The target was a phage tail assembly chaperone from Pseudomonas: MTVKYAVFGEDGVLKSRLVKGIHEIPEAAMEVSESLWLRMTQETDGVWRLLADGTVEKTPLPPVATEVVIEAERAWRDGQMHLTQWLVDRHRDEQESTAMTLTPSEFAELQAFRQALRSWPQMPGFPHAQTRPAPPPWLFQQVE

The starting minibinder was: SEEEEERLLDELRRLVKRAIREGSAALEIRAVRTAERIMELDNPRLKREARRIGSKPFRFYGNQ

Folding the sequences together gives this model.
Amino acid sequence: MTVKYAVFGEDGVLKSRLVKGIHEIPEAAMEVSESLWLRMTQETDGVWRLLADGTVEKTPLPPVATEVVIEAERAWRDGQMHLTQWLVDRHRDEQESTAMTLTPSEFAELQAFRQALRSWPQMPGFPHAQTRPAPPPWLFQQVE
Amino acid sequence: SEEEEERLLDELRRLVKRAIREGSAALEIRAVRTAERIMELDNPRLKREARRIGSKPFRFYGNQ
């Protein structure tokens, strides 16, 4: 595992996450543990801050205007639709051959996920990110 | 083998492209892990290419 760094802005808020040997490491970067780097990458239910005492903590999300939250969730949904389109296109193209990458069941799961994405703004949990449509397990862990 | 090493580089390209497009933490982590494996190889060309490919997506928020 490589050394990980984080850059925090003047307000203490996390700005970027860097990997030694891949990124240039600016003078302002501080070294962070592998476990902290993973948490900062994965946990978006708070704001990551460098405190005055030098510790890094996840603080509660500030209240944001409902319009901002709604637009962020719409943008996420649109991004997911865009990024999964190539799987639909590949499946369609493969129907002209005998070499199918997704099984019929997997393709049905993909289309169900995409339909859930289209409906996300009308779902009861919208715009709370914790209640986003869940992708099929194979989509993010086994994608080529 | 050389073929397996090239496959790692191709995988990194694919993961990085998708991580940027999706904003996916899982794909970002996989991309970093793939890059770390390439940086452990004894192949300077692949290391150089991994740096070029990986330097962009791990800076999603314009901190340059």

All structures and binding outcomes here were computed, and none was measured experimentally.

We begin with R18D+A25S+R30F+R33W. In the starting binder, Arg18 grazed the target's Trp86, Ala25 rested against its Thr41 and Gln42, and Arg30 had no regular partner. Arg33 formed a salt bridge with target Glu34, near the like-charged Lys4. Taken together, these substitutions appeared to disfavor predicted binding strongly. The mutant could not be placed reliably on the target, so no single change could be blamed, and the starting sequence remained the working design.

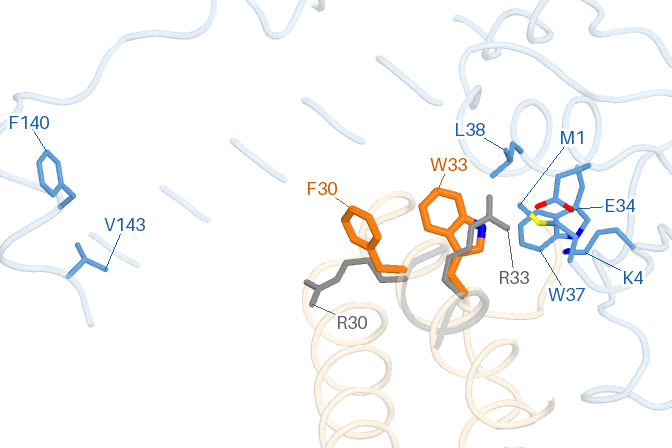
R33W and R30F with target Met1, Lys4, Glu34, Trp37, Leu38, Phe140 and Val143; old side chains are gray, new ones orange and target residues blue. The close-ups each come from a single predicted structure, whose polar contacts are dashed; the description keeps to bonds found in a majority of the models.

Next, R33F changed only that arginine, the helix 2 partner of target Glu34. It yielded a binder predicted to grip the target far less firmly, and it was dropped. The binder shifted, and the phenylalanine merely brushed target Glu34 and Leu38. Presumably the salt bridge was worth more than any relief from repulsion by target Lys4.

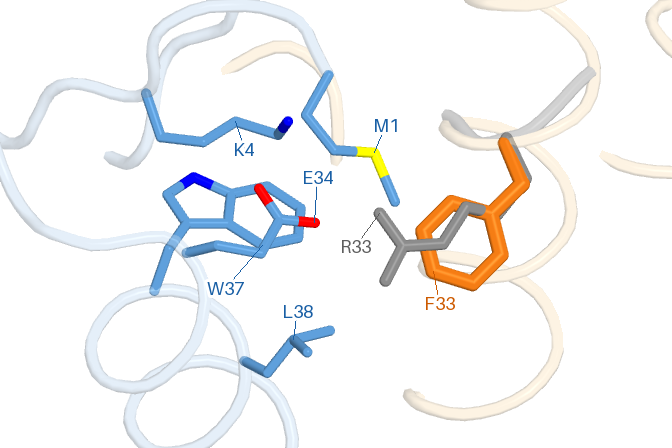
R33F beside target Met1, Lys4, Glu34, Trp37 and Leu38.

In R30K+E36M+R51I+F58V, the best-connected residue replaced was Glu36, which touched target Met1, hydrogen-bonded to target Thr2 and paired with target Lys4. Arg51 lay against target Gly21, Phe58 grazed target Arg17, and Arg30 was free. With these substitutions engineered in, the target was expected to find the binder a much looser partner. No dependable pose emerged. Losing the glutamate's polar bonds was one plausible cause.

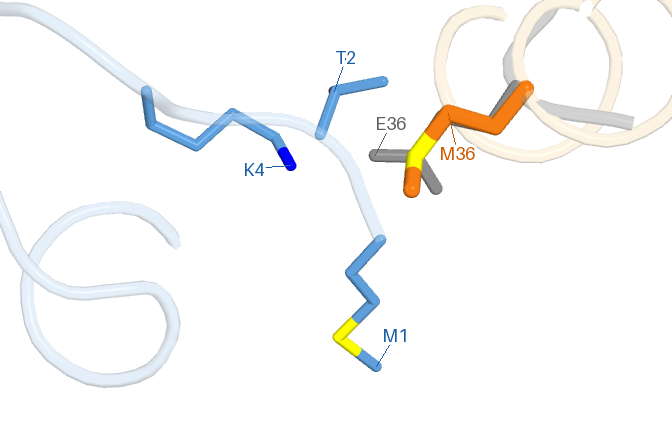
E36M, laid onto the earlier design's pose, near target Met1, Thr2 and Lys4.

R14I+I29A+A35D+R51L trimmed Ile29, which nestled among Trp37, Leu38, Thr41 and Gln42 on a target helix. Ala35 and Arg51 had met the target's loop residues Ile22 and Gly21, respectively, while Arg14 had no lasting contact. If these changes were made, binding was predicted to be severely compromised. The binder's position became uncertain. Removing nonpolar bulk and setting a charge beside an isoleucine could each have contributed.

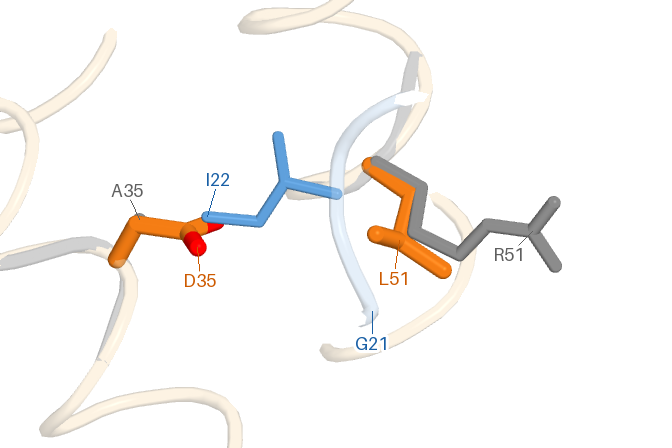
R51L and A35D, laid onto the earlier design's pose, with target Gly21 and Ile22.

Then came R18F+A25V+E28D+V32M. Glu28 had formed a salt bridge with target Arg17, and Val32 had sat against target Val19 and Trp37. Arg18 had skimmed target Trp86, and Ala25 had met target Thr41 and Gln42. As a group, the substitutions appeared to weigh heavily against computed binding. No trustworthy complex resulted, perhaps because aspartate reached less far or methionine crowded the valine's place.

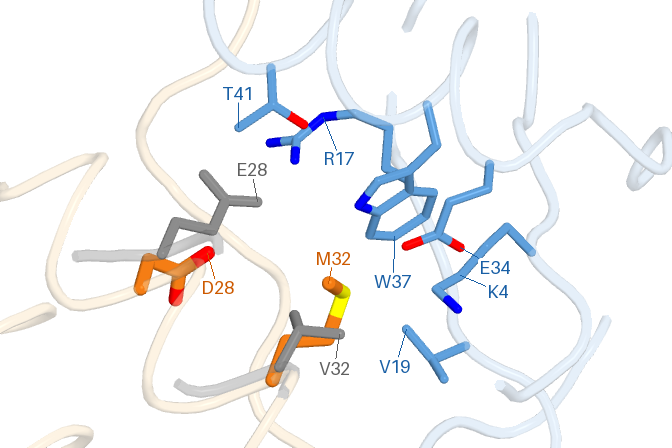
V32M and E28D among target Lys4, Arg17, Val19, Glu34, Trp37 and Thr41.

Y61F removed the hydroxyl from a helix 3 tyrosine that only grazed target Arg17. This gave a binder modelled to grip more firmly, and it became the working design. The pose shifted, Phe61 settled against target Arg17, and binder Met39 and Arg51 both gained contact with target Ile22. The less polar ring may have lain more comfortably along the arginine, allowing a closer fit elsewhere.

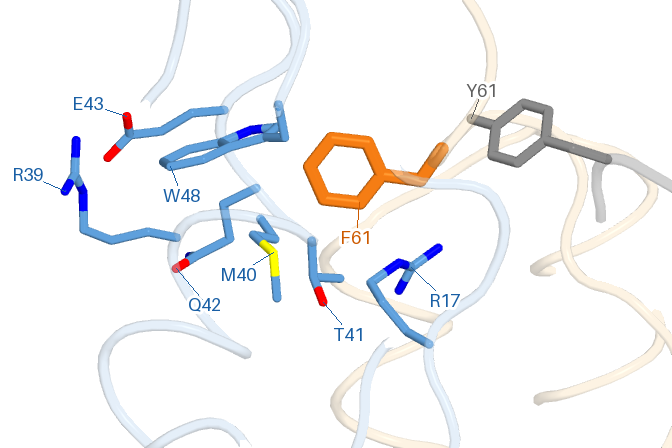
Y61F, with the old binder laid onto the new pose, and target residues including Arg17, Thr41, Gln42 and Trp48.

A35I enlarged the helix 2 alanine facing target Ile22. With it built in, the target was predicted to find the binder a looser partner, so alanine stayed. Ile35 still touched that target isoleucine, but the binder moved and its Met39 lost contact there. A branched side chain was probably too bulky for a gap that suited a methyl group.

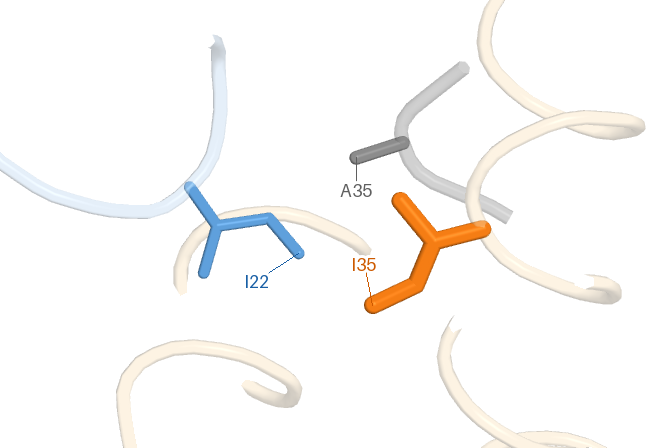
A35I next to target Ile22.

F58L altered a helix 3 phenylalanine with no consistent target contact in the working design. If it were made, predicted binding would be essentially untouched, and it was not kept. Leu58 brushed target Arg17, while binder Met39 and Arg51 let go of target Ile22. Apparently neither the ring nor those contacts counted for much in this pose.

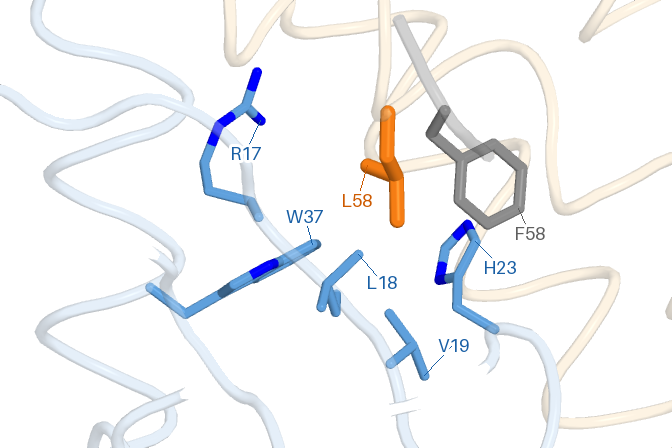
F58L with target Arg17, Leu18, Val19, His23 and Trp37.

R51Y replaced the helix 3 arginine lying across target Gly21 and Ile22. Taken on its own, it appeared to disfavor modelled binding strongly and was discarded. The tyrosine kept contact with target Ile22 but no longer met Gly21. A long, flexible arginine may have followed this loop better than a rigid ring could.

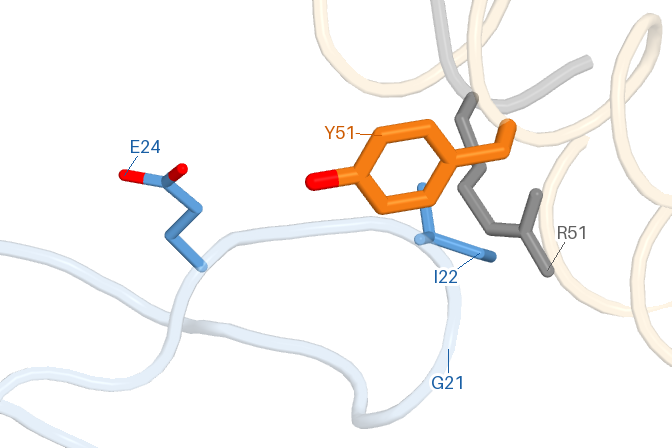
R51Y beside target Gly21, Ile22 and Glu24.

E36D shortened the helix 2 glutamate that hydrogen-bonded to target Thr2 and paired with target Lys4, close to the target's like-charged Glu34. The resulting binder was predicted to hold on far less firmly, and glutamate was retained. No reliable arrangement was found. Because the charge was unchanged, the likely issue was reach: one methylene less could have left the carboxylate short of its partners.

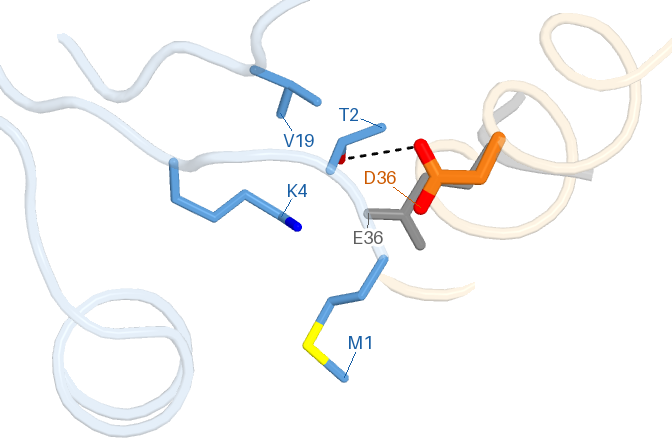
E36D near target Met1, Thr2, Lys4 and Val19.

A25Y+E36Y+F61Q+N63W changed the residues meeting target Thr41 (Ala25), Thr2 and Lys4 (Glu36), and Arg17 (Phe61), along with the binder's unengaged loop residue Asn63. The target was expected to find this mutant a far looser partner. Its placement was too uncertain to interpret, although it had again given up the glutamate's polar bonds.

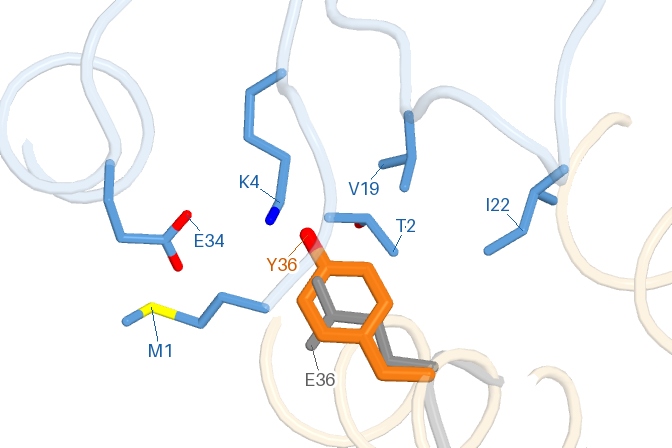
E36Y, laid onto the earlier design's pose, with target Met1, Thr2, Lys4, Val19, Ile22 and Glu34.

The next mutant was A25P+G54M+P57A+R59K. Ala25 had touched target Thr41, the backbone of Gly54 had hydrogen-bonded to target His23, and Pro57 and Arg59 had lacked steady partners. If these substitutions were made, binding was predicted to be greatly improved, and all four joined the working design. In a shifted pose, Pro25 met target Thr41 and Gln42, and Met54 lay against target Ile22. The binder also engaged a target strand, with Phe58 against its Leu18, Asn63 against its Ser16, and the Phe61 backbone hydrogen-bonded to its Arg17. Binder Glu36 was no longer close to target Glu34, and Arg51 stopped packing against target Gly21, though it hydrogen-bonded to that backbone. Replacing glycine and proline may have steadied helix 3, but no substitution could be credited alone.

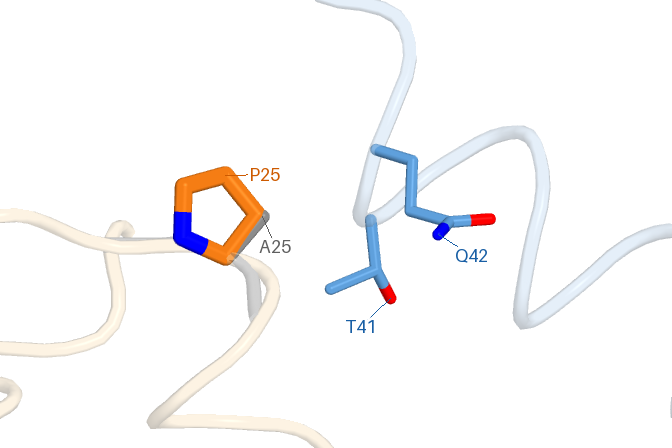
A25P beside target Thr41 and Gln42.

P25E exchanged the new proline, which rested on target Thr41 and Gln42, for an acid. By itself, it appeared to disfavor predicted binding sharply, so proline stayed. Glu25 kept both neighbors and added target Thr44, so the contacts did not explain the loss. Possibly this spot preferred a compact, uncharged residue.

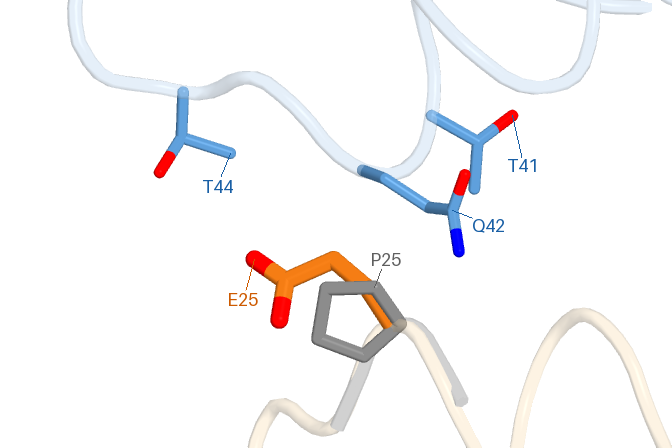
P25E with target Thr41, Gln42 and Thr44.

E36S put a small hydroxyl side chain in place of the glutamate bonded to target Thr2 and Lys4. It produced a binder computed to grip much less firmly than the working design. There was no convincing pose. Serine offered neither charge nor length, which fitted the earlier inference from aspartate.

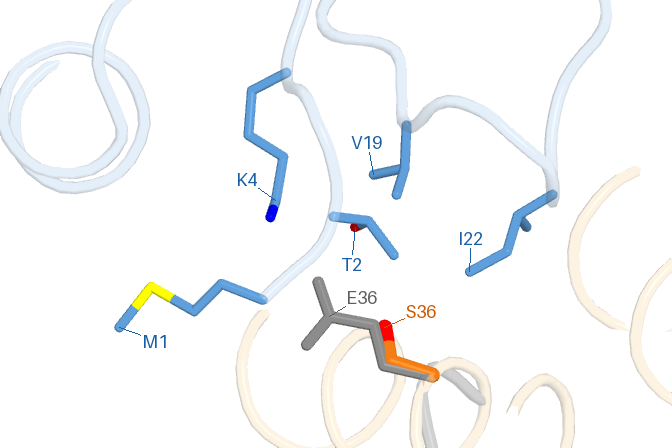
E36S, laid onto the earlier design's pose, near target Met1, Thr2, Lys4, Val19 and Ile22.

V32A+E36W+M39R+N63D changed that glutamate again, together with Val32 on target Trp37, Met39 on target Ile22, and Asn63, which met target Ser16 and the Arg17 backbone. With these engineered in, the target was predicted to find the binder a much looser partner. The mutant had no well-defined position. Judging from the single substitutions, losing Glu36 could have sufficed.

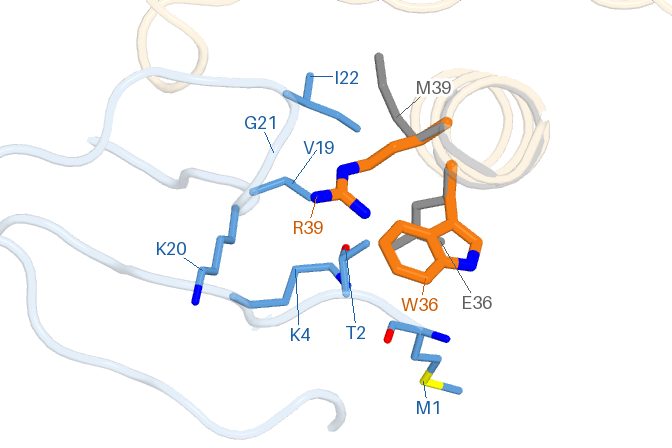
E36W and M39R, laid onto the earlier design's pose, with target residues including Thr2, Lys4, Gly21 and Ile22.

V32W+R33I+E36I+M54E swapped the nonpolar partners of target Trp37 and Ile22, Val32 and Met54, and the salt-bridge partners of target Glu34 and Lys4, Arg33 and Glu36. If it were made, modelled binding would probably be badly compromised. Again the complex was unresolved, plausibly because two charged residues, each already sensitive to replacement, were removed together.

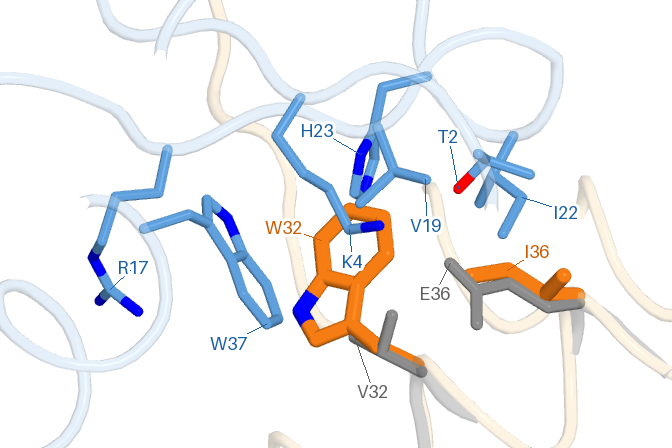
E36I and V32W, laid onto the earlier design's pose, with target residues including Thr2, Lys4, Val19 and Trp37.

In I29V+V32I+R51K+F58V, Ile29 had touched target Trp37, Leu38, Thr41 and Gln42, and Val32 had shared that tryptophan. Arg51 had held target Gly21 and Ile22, and Phe58 had covered target Leu18 and His23. Taken together, the changes appeared to disfavor predicted binding and were not kept. Ile32 added target Val19, but Val29 lost target Trp37, Lys51 lost the bond to target Gly21, and Val58 lost target Leu18. Hydrogen bonds from binder Glu36, Asn63 and Gln64 to the target's backbone also disappeared. Several small losses probably accumulated.

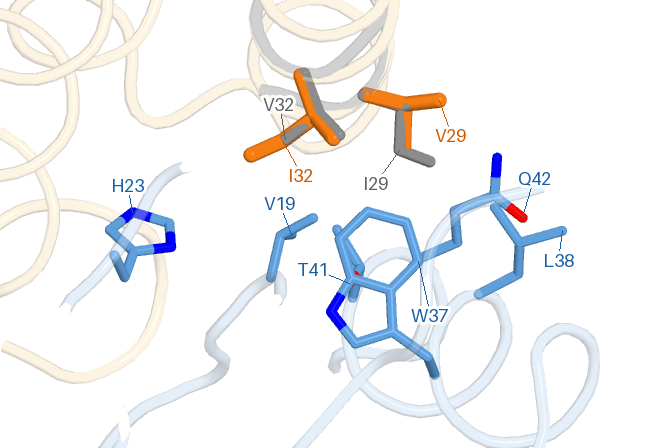
I29V and V32I, with the old binder laid onto the new pose, among target Val19, His23, Trp37, Leu38, Thr41 and Gln42.

E28P replaced the helix 2 glutamate that paired with target Arg17 and leaned on target Thr41. It yielded a binder predicted to grip far less firmly, and it was set aside. Pro28 made no lasting contact, and the pose changed: binder Pro25 and Met39 left their partners, while binder Val16 and Ile20 met target Phe140 and binder Lys17 met target Gln141. Proline removed the salt bridge and may also have distorted the helix.

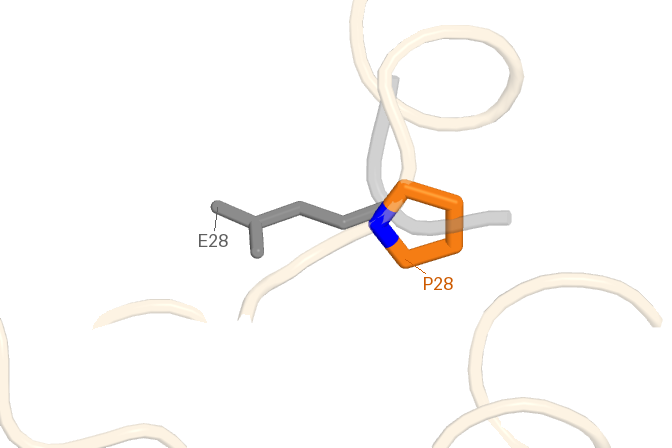
E28P, with the old binder laid onto the new pose and no target residue near enough to draw.

The best design overall carried A25P+G54M+P57A+R59K+Y61F. It had a confidently modelled interface and was predicted to bind far better than the start.

Its sequence was: SEEEEERLLDELRRLVKRAIREGSPALEIRAVRTAERIMELDNPRLKREARRIMSKAFKFFGNQ

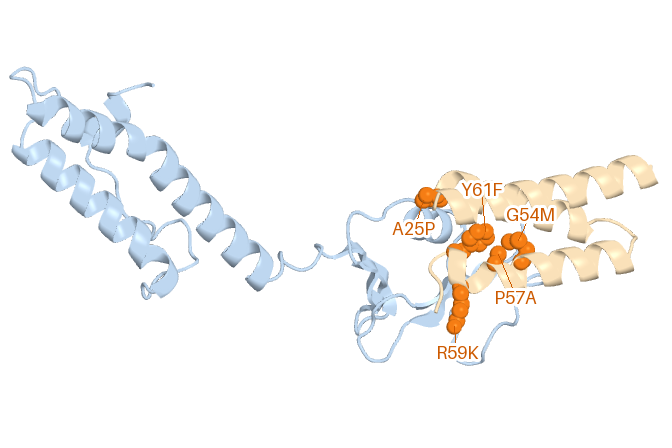
The whole final complex, with the target pale blue, the binder pale orange and side chains that differ from the start as orange spheres.

So what did this target want? On the binder's helix 2, the predictions favored a nonpolar center, Ile29 and Val32 against target Trp37, flanked by long charged side chains: Glu28 for target Arg17, Arg33 for target Glu34, and Glu36 for target Lys4 and Thr2. They favored compact residues nearby, with Pro25 against target Thr41 and Gln42, and Ala35 against target Ile22.

The preferred design also surrounded that isoleucine with its Met39, Arg51 and Met54, the arginine bonding to the target's Gly21 backbone. Its Phe58, Phe61, Asn63 and Gln64 followed the target strand from Lys15 to Leu18, and phenylalanine was favored over tyrosine at position 61. Pro25, Met54, Ala57 and Lys59 were supported as a set.

The predictions argued against shortening or neutralizing the binder's Glu36, putting aromatic rings in place of Arg33 or Arg51, adding bulk at position 35, or placing glutamate at 25 or proline at 28. Keeping a residue's chemical class was no guarantee, because length and shape seemed to matter as well.